A nanobody against a Cytophagales PilZ domain protein

The target is a PilZ domain-containing protein from Cytophagales, and the sequence used here may be just one domain of it. The site is mostly strands and loops, including the N-terminal segment, with exposed aromatic side chains among polar and charged ones. All structures and binding effects here are model predictions, and experiments might show something different.

Target: MSFPTGGFFNIEKVVEIPYNLEYGGFRRLLLTGRVDFGIVKMGDILCIPLKSGMHYHQRIHGIQLMRDQLNEATPDNNTVSLVFRSPEVKTEDIKTDLAYVMPLAY

Starting nanobody: QVQLVESGGGLVQAGGSLRLSCAASGSTSSINFMGWYRQAPGKQRDFLAVIDREGNTYYADSVKGRFTISRDNAKNTAYLQMNSLKVEDTAVYYCAAVNLGPPYARYWGQGTQVTVSS

Folding the sequences together gives this model.
């Protein structure tokens, strides 16, 4: 069975924004990269590859292009950052490789 | 462990056609997708096309209508047929294979040069 047509996101950089008074004092994980194909939307659950070979799943809380917030990203947006709040994994455990939107069940 | 070997690159005049091949060997039964990327000097690697085990395909808008990805499951080989080639198609073309896992792995070929002359 093929995967649904949800988005495939090629992770190029992993950044953690730690607690900082200038940013409101909570942790954020930013995955910077490009959508290879499909559409990545706000609220999608992204399957993120770990260096261990396992996946980490988390809902997308933001999509940023420079200073702008987007509701979705496609290949046409070029490089964007996917934002996740309160990550449950360390940034060094994330593999800078292909992530994908978790398929919806029918 | 998967090994990928690209072939079929070379010099071609604008408007011409070229067919790339990517032969996969090793643990190939675990591959979910095979795809093609390219990278021109000084530029980011760009996605071109991907094909799954069932033959479903997706293309970057820049090559849709000109490039066709296909696969021969018996030979564990993916192909990229490139038609109506333009000078801006000049790049190193890379084959990729993805096992979504667990464990996750993406494998790359060594790349093959395609040069389109006007």

Both chains are numbered sequentially, without an antibody numbering scheme. At the start, the binder's framework lies against target R34, D36 and F37, while CDR3 reaches toward target G53, H55 and the stretch from K95 to Y100. Mutations are always in the binder. Each mutant is built on and compared with the reference, the best design so far, and is discarded unless it takes over that role.

The first mutant is Y104R, in CDR3. The tyrosine rests against target P49, H55, K95, D97 and L98, and hydrogen bonds to D97 and the backbones of G53 and L98. Predicted affinity is lower. The model cannot place the mutant with confidence, so its contacts are unknown, but a flexible cation probably fits this partly nonpolar spot less well than a ring.

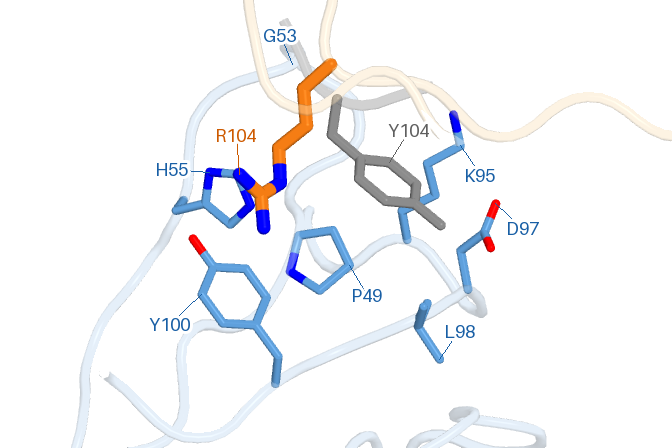
Y104R overlaid on the reference pose near target P49, H55 and D97, with the old side chain gray, the new one orange and target residues blue. Throughout, dashed lines are the polar contacts of just the one model drawn; the description keeps to bonds found in a majority of the models.

Y58F+P102N changes a CDR2 tyrosine lying on target F37 and a CDR3 proline that grazes target G53 and M54. The modelled interface deteriorates, and no reliable pose emerges. Either the lost hydroxyl or a loosened loop could be responsible.

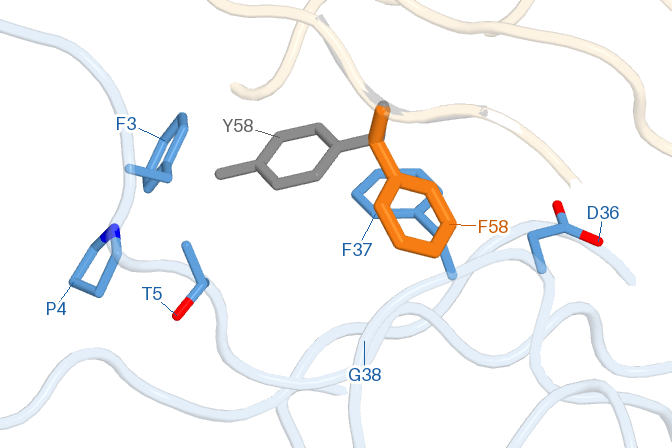
Y58F overlaid on the reference pose, near target F3, F37 and G38.

Y104D puts a short acid in place of the tyrosine between target P49, H55 and D97. The predicted effect is negative. The binding mode is uncertain, though aspartate would give up the ring's packing and could repel target D97.

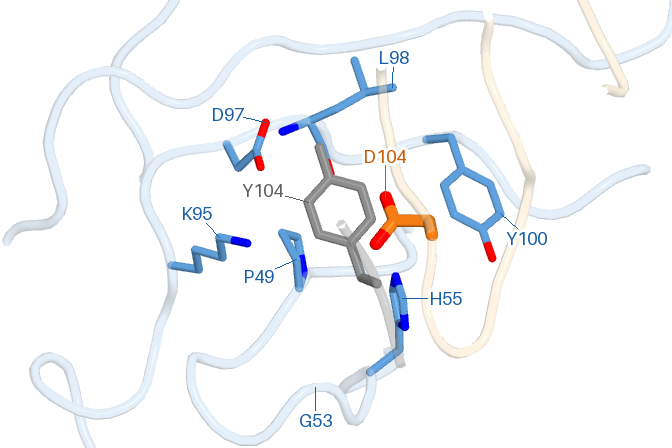
Y104D with target P49, H55, K95 and D97.

P102G alters only the proline at the edge of target G53 and M54. It scores below the reference, without a dependable pose. So light a contact hardly explains that; glycine may leave CDR3 too flexible.

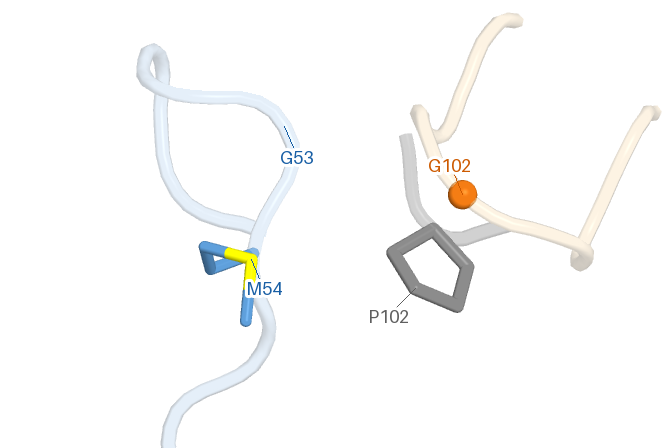
P102G overlaid on the reference pose, beside target G53 and M54.

In CDR1, F33D replaces the ring that sits against target F3 and F8. This is computed to be unfavorable. The model finds no clear docking arrangement, plausibly because a carboxylate is costly to bury against phenylalanines.

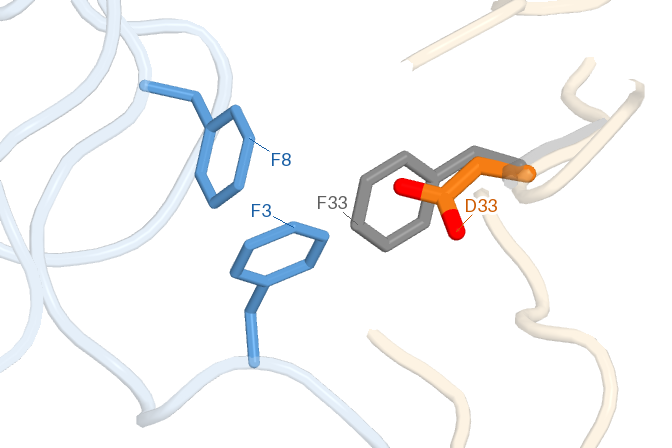
F33D overlaid on the reference pose, with target F3 and F8.

L100V+A105Q shortens a CDR3 leucine touching target Y100 and enlarges an alanine with no lasting target contact. Predicted affinity drops. With the pose unresolved, reduced packing cannot be separated from an effect of glutamine on the loop.

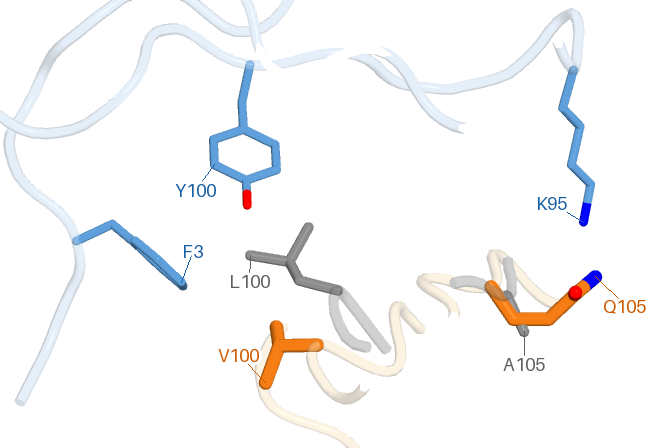
L100V+A105Q overlaid on the reference pose, near target F3, K95 and Y100.

F33I+D52Y changes the partner of target F3 and F8, along with a CDR2 aspartate that just brushes target S2. The pair scores below the reference and cannot be placed reliably. A branched isoleucine may fit poorly, or the tyrosine may crowd the target's N-terminus.

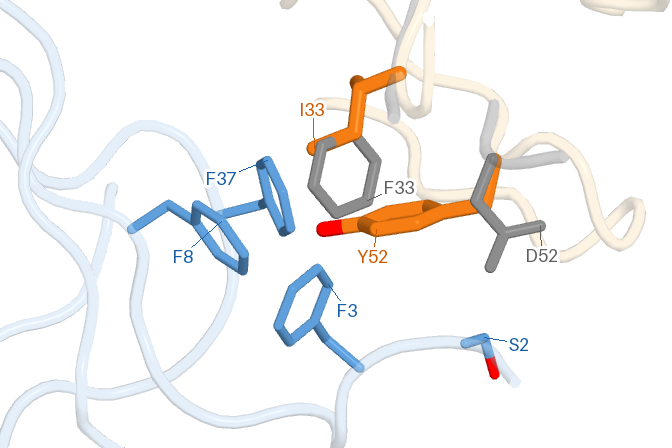
F33I+D52Y overlaid on the reference pose, with target S2, F3, F8 and F37.

N56Q+Y58Q+V98I involves the CDR2 tyrosine on target F37 and two marginal contacts, binder N56 with target S2 and binder V98, in CDR3, with target L98. The modelled interface improves, and this becomes the reference. Both glutamines reach target F3, and Q58 keeps F37 while hydrogen bonding to the backbone of target G38. The isoleucine now leans on target L98. Extra reach at 56 and 98 probably closes gaps, although the credit belongs to the set.

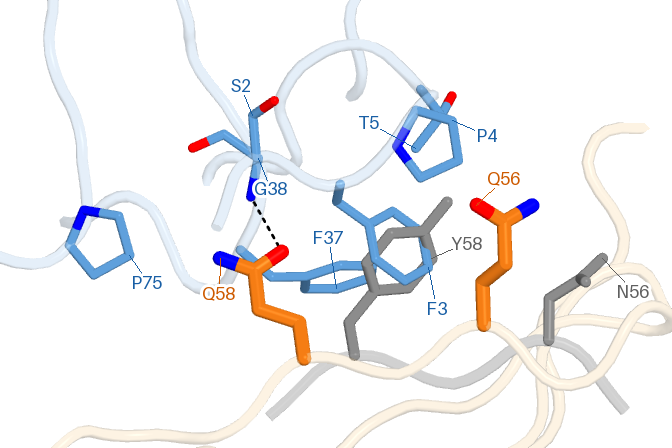
Y58Q and N56Q with target S2, F3, F37 and G38.

Next is L100V+Y104N. In this reference, binder L100 has packing and a backbone hydrogen bond with target Y100, and binder Y104 touches only target H55 and Y100. Predicted affinity is about the same, so the reference stays. Valine meets target F8 and Y100, while asparagine keeps the tyrosine's partners and adds hydrogen bonds to H55. These may compensate for the smaller side chains, so the ring at 104 is not indispensable in every setting.

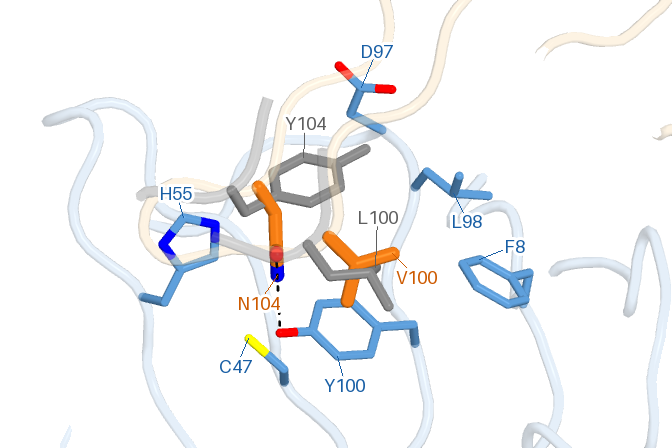
Y104N+L100V with target F8, H55 and Y100.

V50L+Q56M+R106Q changes a CDR2 valine on target F3 and F37, the glutamine on F3, and a CDR3 arginine that touches target L98, hydrogen bonds to N10 and forms a salt bridge with D97. The predicted effect is strongly negative. No trustworthy pose remains to explain it. Crowding around target F3 is one possibility, but no mutation can be singled out.

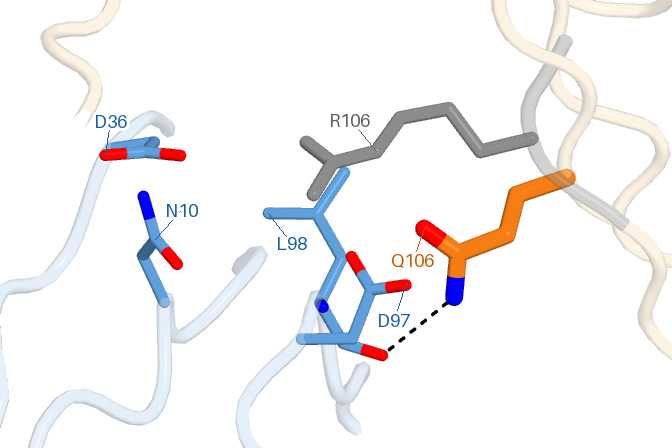
R106Q with target N10, D36, D97 and L98.

F33L+Q58Y swaps the ring on target F3 and F8 for leucine, and restores tyrosine where glutamine meets target F3, F37 and G38. The modelled interface is essentially as good as before, and the reference is kept. Leucine holds only F8 and tyrosine only F37. Apparently some contact with F3, and the G38 hydrogen bond, can be spared.

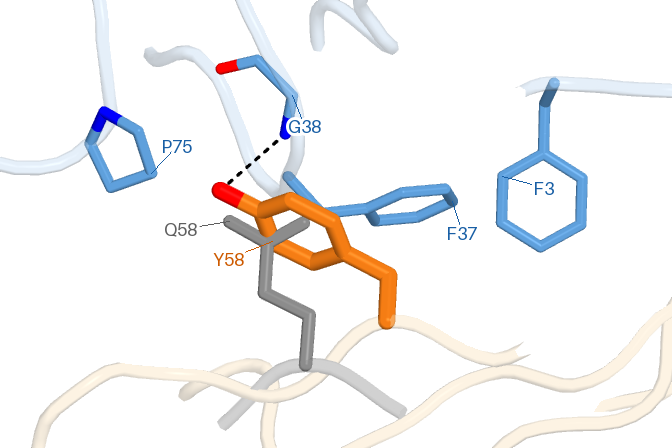
Q58Y with target F3, F37 and G38.

F33Y+I98M+L100P alters the residues lying on target F3 and F8, target L98 and target Y100, respectively. The combination is computed to be unfavorable. Tyrosine adds target P4, but methionine leaves L98 for target F8 and F37, and proline trades target Y100 for target P103. Binder D46 loses its salt bridge to target R34, and binder R106 its bond to target N10. Proline, which has no backbone NH, may reshape CDR3, though the other mutations could contribute.

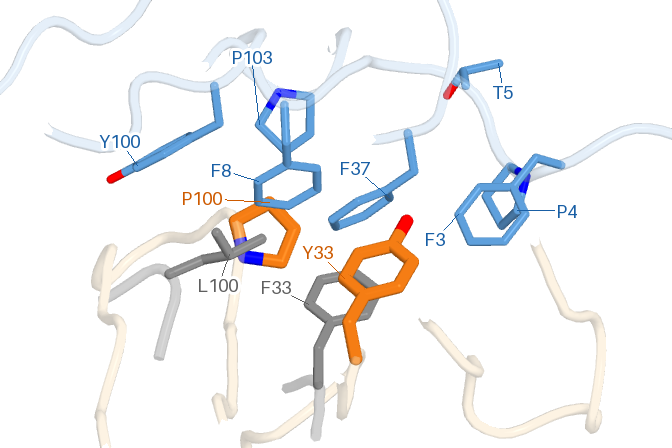
F33Y+L100P with target F3, P4, F8, Y100 and P103.

R106S, on its own, removes the arginine that engages target N10, D97 and L98. Predicted affinity is higher, making this the new reference. Serine hydrogen bonds to D97, binder D52 gains target P4 and binder I98 gains target F8, while Q58 lets go of target G38. The salt bridge seems dispensable, and a small residue may let the surfaces settle together.

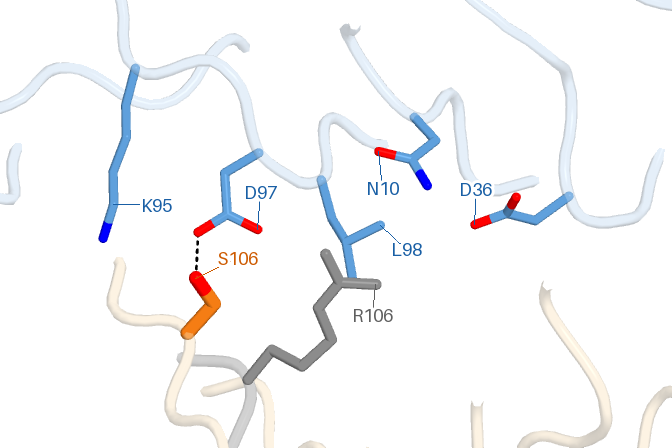
R106S with target N10, D97 and L98.

Y104L replaces a tyrosine that now lies against target P49, H55 and Y100 and bonds to the backbones of target G53 and L98. It scores below the reference. Leucine sits by target C47, H55 and H57, with a backbone hydrogen bond to H55, and binder S106 loses target D97. Hydrophobic bulk alone appears unable to hold the loop as tyrosine does.

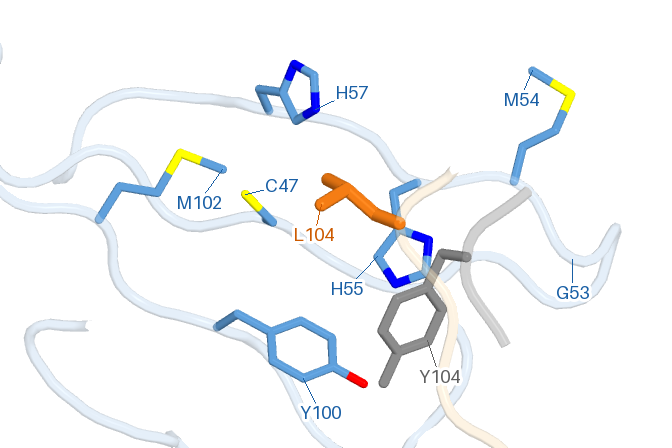
Y104L with target C47, G53, H55 and H57.

Q56E+I98F+Y104R changes that same tyrosine, the glutamine on target F3 and the S2 backbone, and the isoleucine on target F8 and L98. The modelled interface deteriorates. The binder shifts, leaving glutamate on target M1 and arginine on target Y100 and P103. Phenylalanine adds target F37, but framework Q44 leaves target R34. Loss of the tyrosine's anchoring is a plausible cause, though not an isolated one.

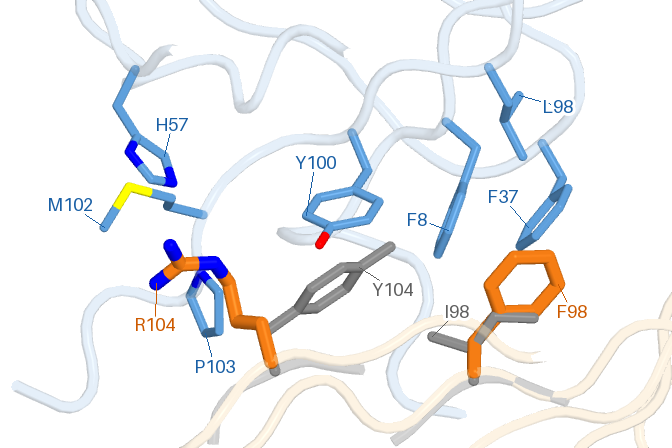
Y104R and I98F with the old binder overlaid on the new pose, near target F8, F37, Y100 and P103.

Y104R+S106L pairs that tyrosine substitution with replacement of the serine bonded to target D97. The predicted effect is negative. Again the binder moves, and arginine ends up on target Y100 and P103. Leucine touches target Y100 in place of D97, and binder F33 loses target F8. The repeated displacement suggests that arginine at 104 does not suit this site.

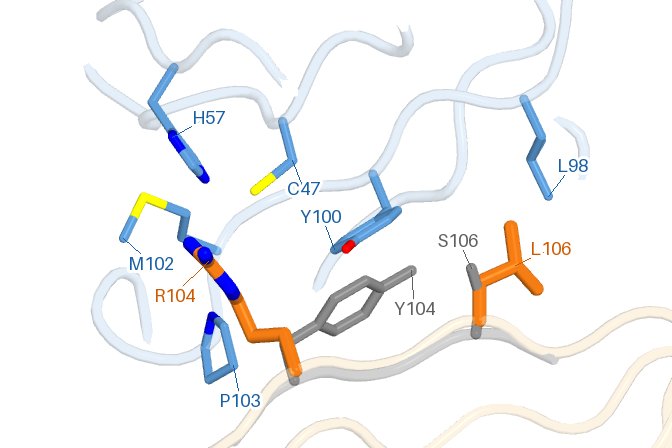
Y104R+S106L with the old binder overlaid on the new pose, near target L98, Y100 and P103.

P103G removes a CDR3 proline that only skims target G53. The computed effect is roughly neutral, and the reference stands. Glycine makes no persistent contact. Binder Y104 loses its backbone bond to G53 but gains target C47, and binder L100 gains target P4, changes that may cancel out.

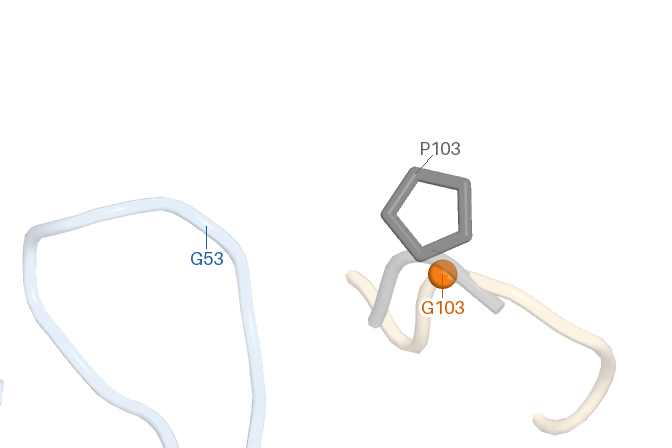
P103G beside target G53.

L100F+P102W enlarges the leucine on target Y100 and a proline that by now has no stable target contact. Predicted affinity is much higher, and the mutant takes over as reference. Phenylalanine nestles among target F8, L98, Y100 and L104, while tryptophan covers target G53 and M54. Binder F33 also gains target L104, and binder V50 gains target F8. The rings probably bury nonpolar surface that the smaller residues left open, although neither is tested alone.

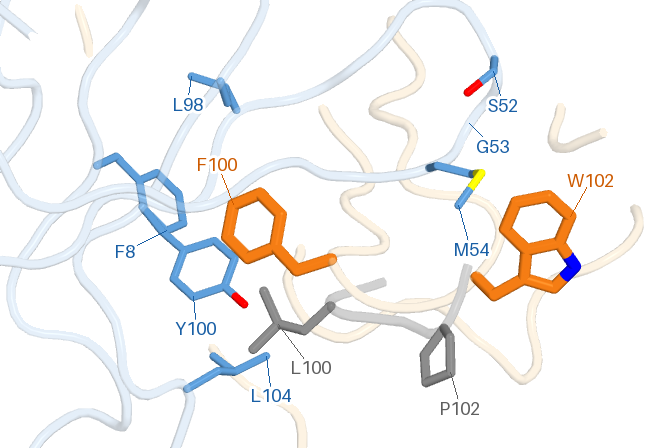
L100F+P102W with target F8, G53, M54, L98, Y100 and L104.

N32I+G101S+W102N changes a CDR1 asparagine that does not engage the target, a CDR3 glycine just touching target G53, and the tryptophan on G53 and M54. It scores far below the reference. None of the new residues holds a target contact, binder F100 loses target L98 and L104, and binder F33 also loses target L104. Removing the tryptophan likely matters, but serine may also distort the loop.

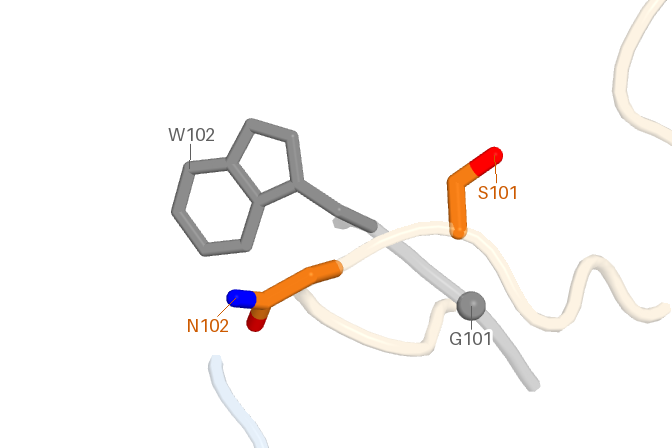
W102N and G101S with the old binder overlaid on the new pose, with no target residue near enough to draw.

The best design overall therefore carries N56Q+Y58Q+V98I+L100F+P102W+R106S. Its predicted affinity is far higher than that of the starting nanobody, and its interface is modelled with confidence.

Final nanobody: QVQLVESGGGLVQAGGSLRLSCAASGSTSSINFMGWYRQAPGKQRDFLAVIDREGQTQYADSVKGRFTISRDNAKNTAYLQMNSLKVEDTAVYYCAAINFGWPYASYWGQGTQVTVSS

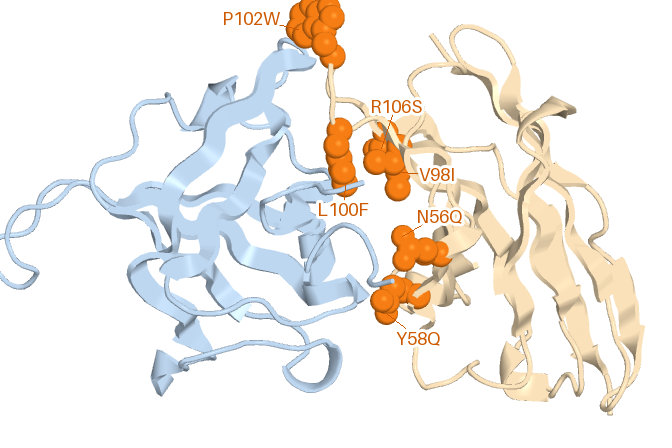
The final complex, with the target pale blue, the binder pale orange and the side chains that differ from the start as orange spheres.

The predictions favor a binder that covers the nonpolar surface formed by target F3, F8, F37, L98, Y100 and L104. Binder F33, V50, I98 and F100 do most of this, with W102 extending the cover to target G53 and M54. Aromatic rings at 100 and 102 give the largest gain as a pair. Position 33 suits phenylalanine and, in one combination, leucine. Tyrosine is the safest choice at 104, although asparagine is tolerated in one setting.

Around that core, the models favor neutral polar residues: glutamine at binder 56 and 58 near the target's N-terminus, with tyrosine also workable at 58, and serine at 106 facing target D97. Framework Y37, Q44, R45, D46 and F47 hold target R34, D36 and F37, but are never mutated, and neither is binder D61, which sits near the like charge of target D76. The changes to avoid, on these predictions, are an acid at binder 33, a charge or leucine at 104, and glycine or asparagine at 102, though asparagine there is seen only alongside other mutations.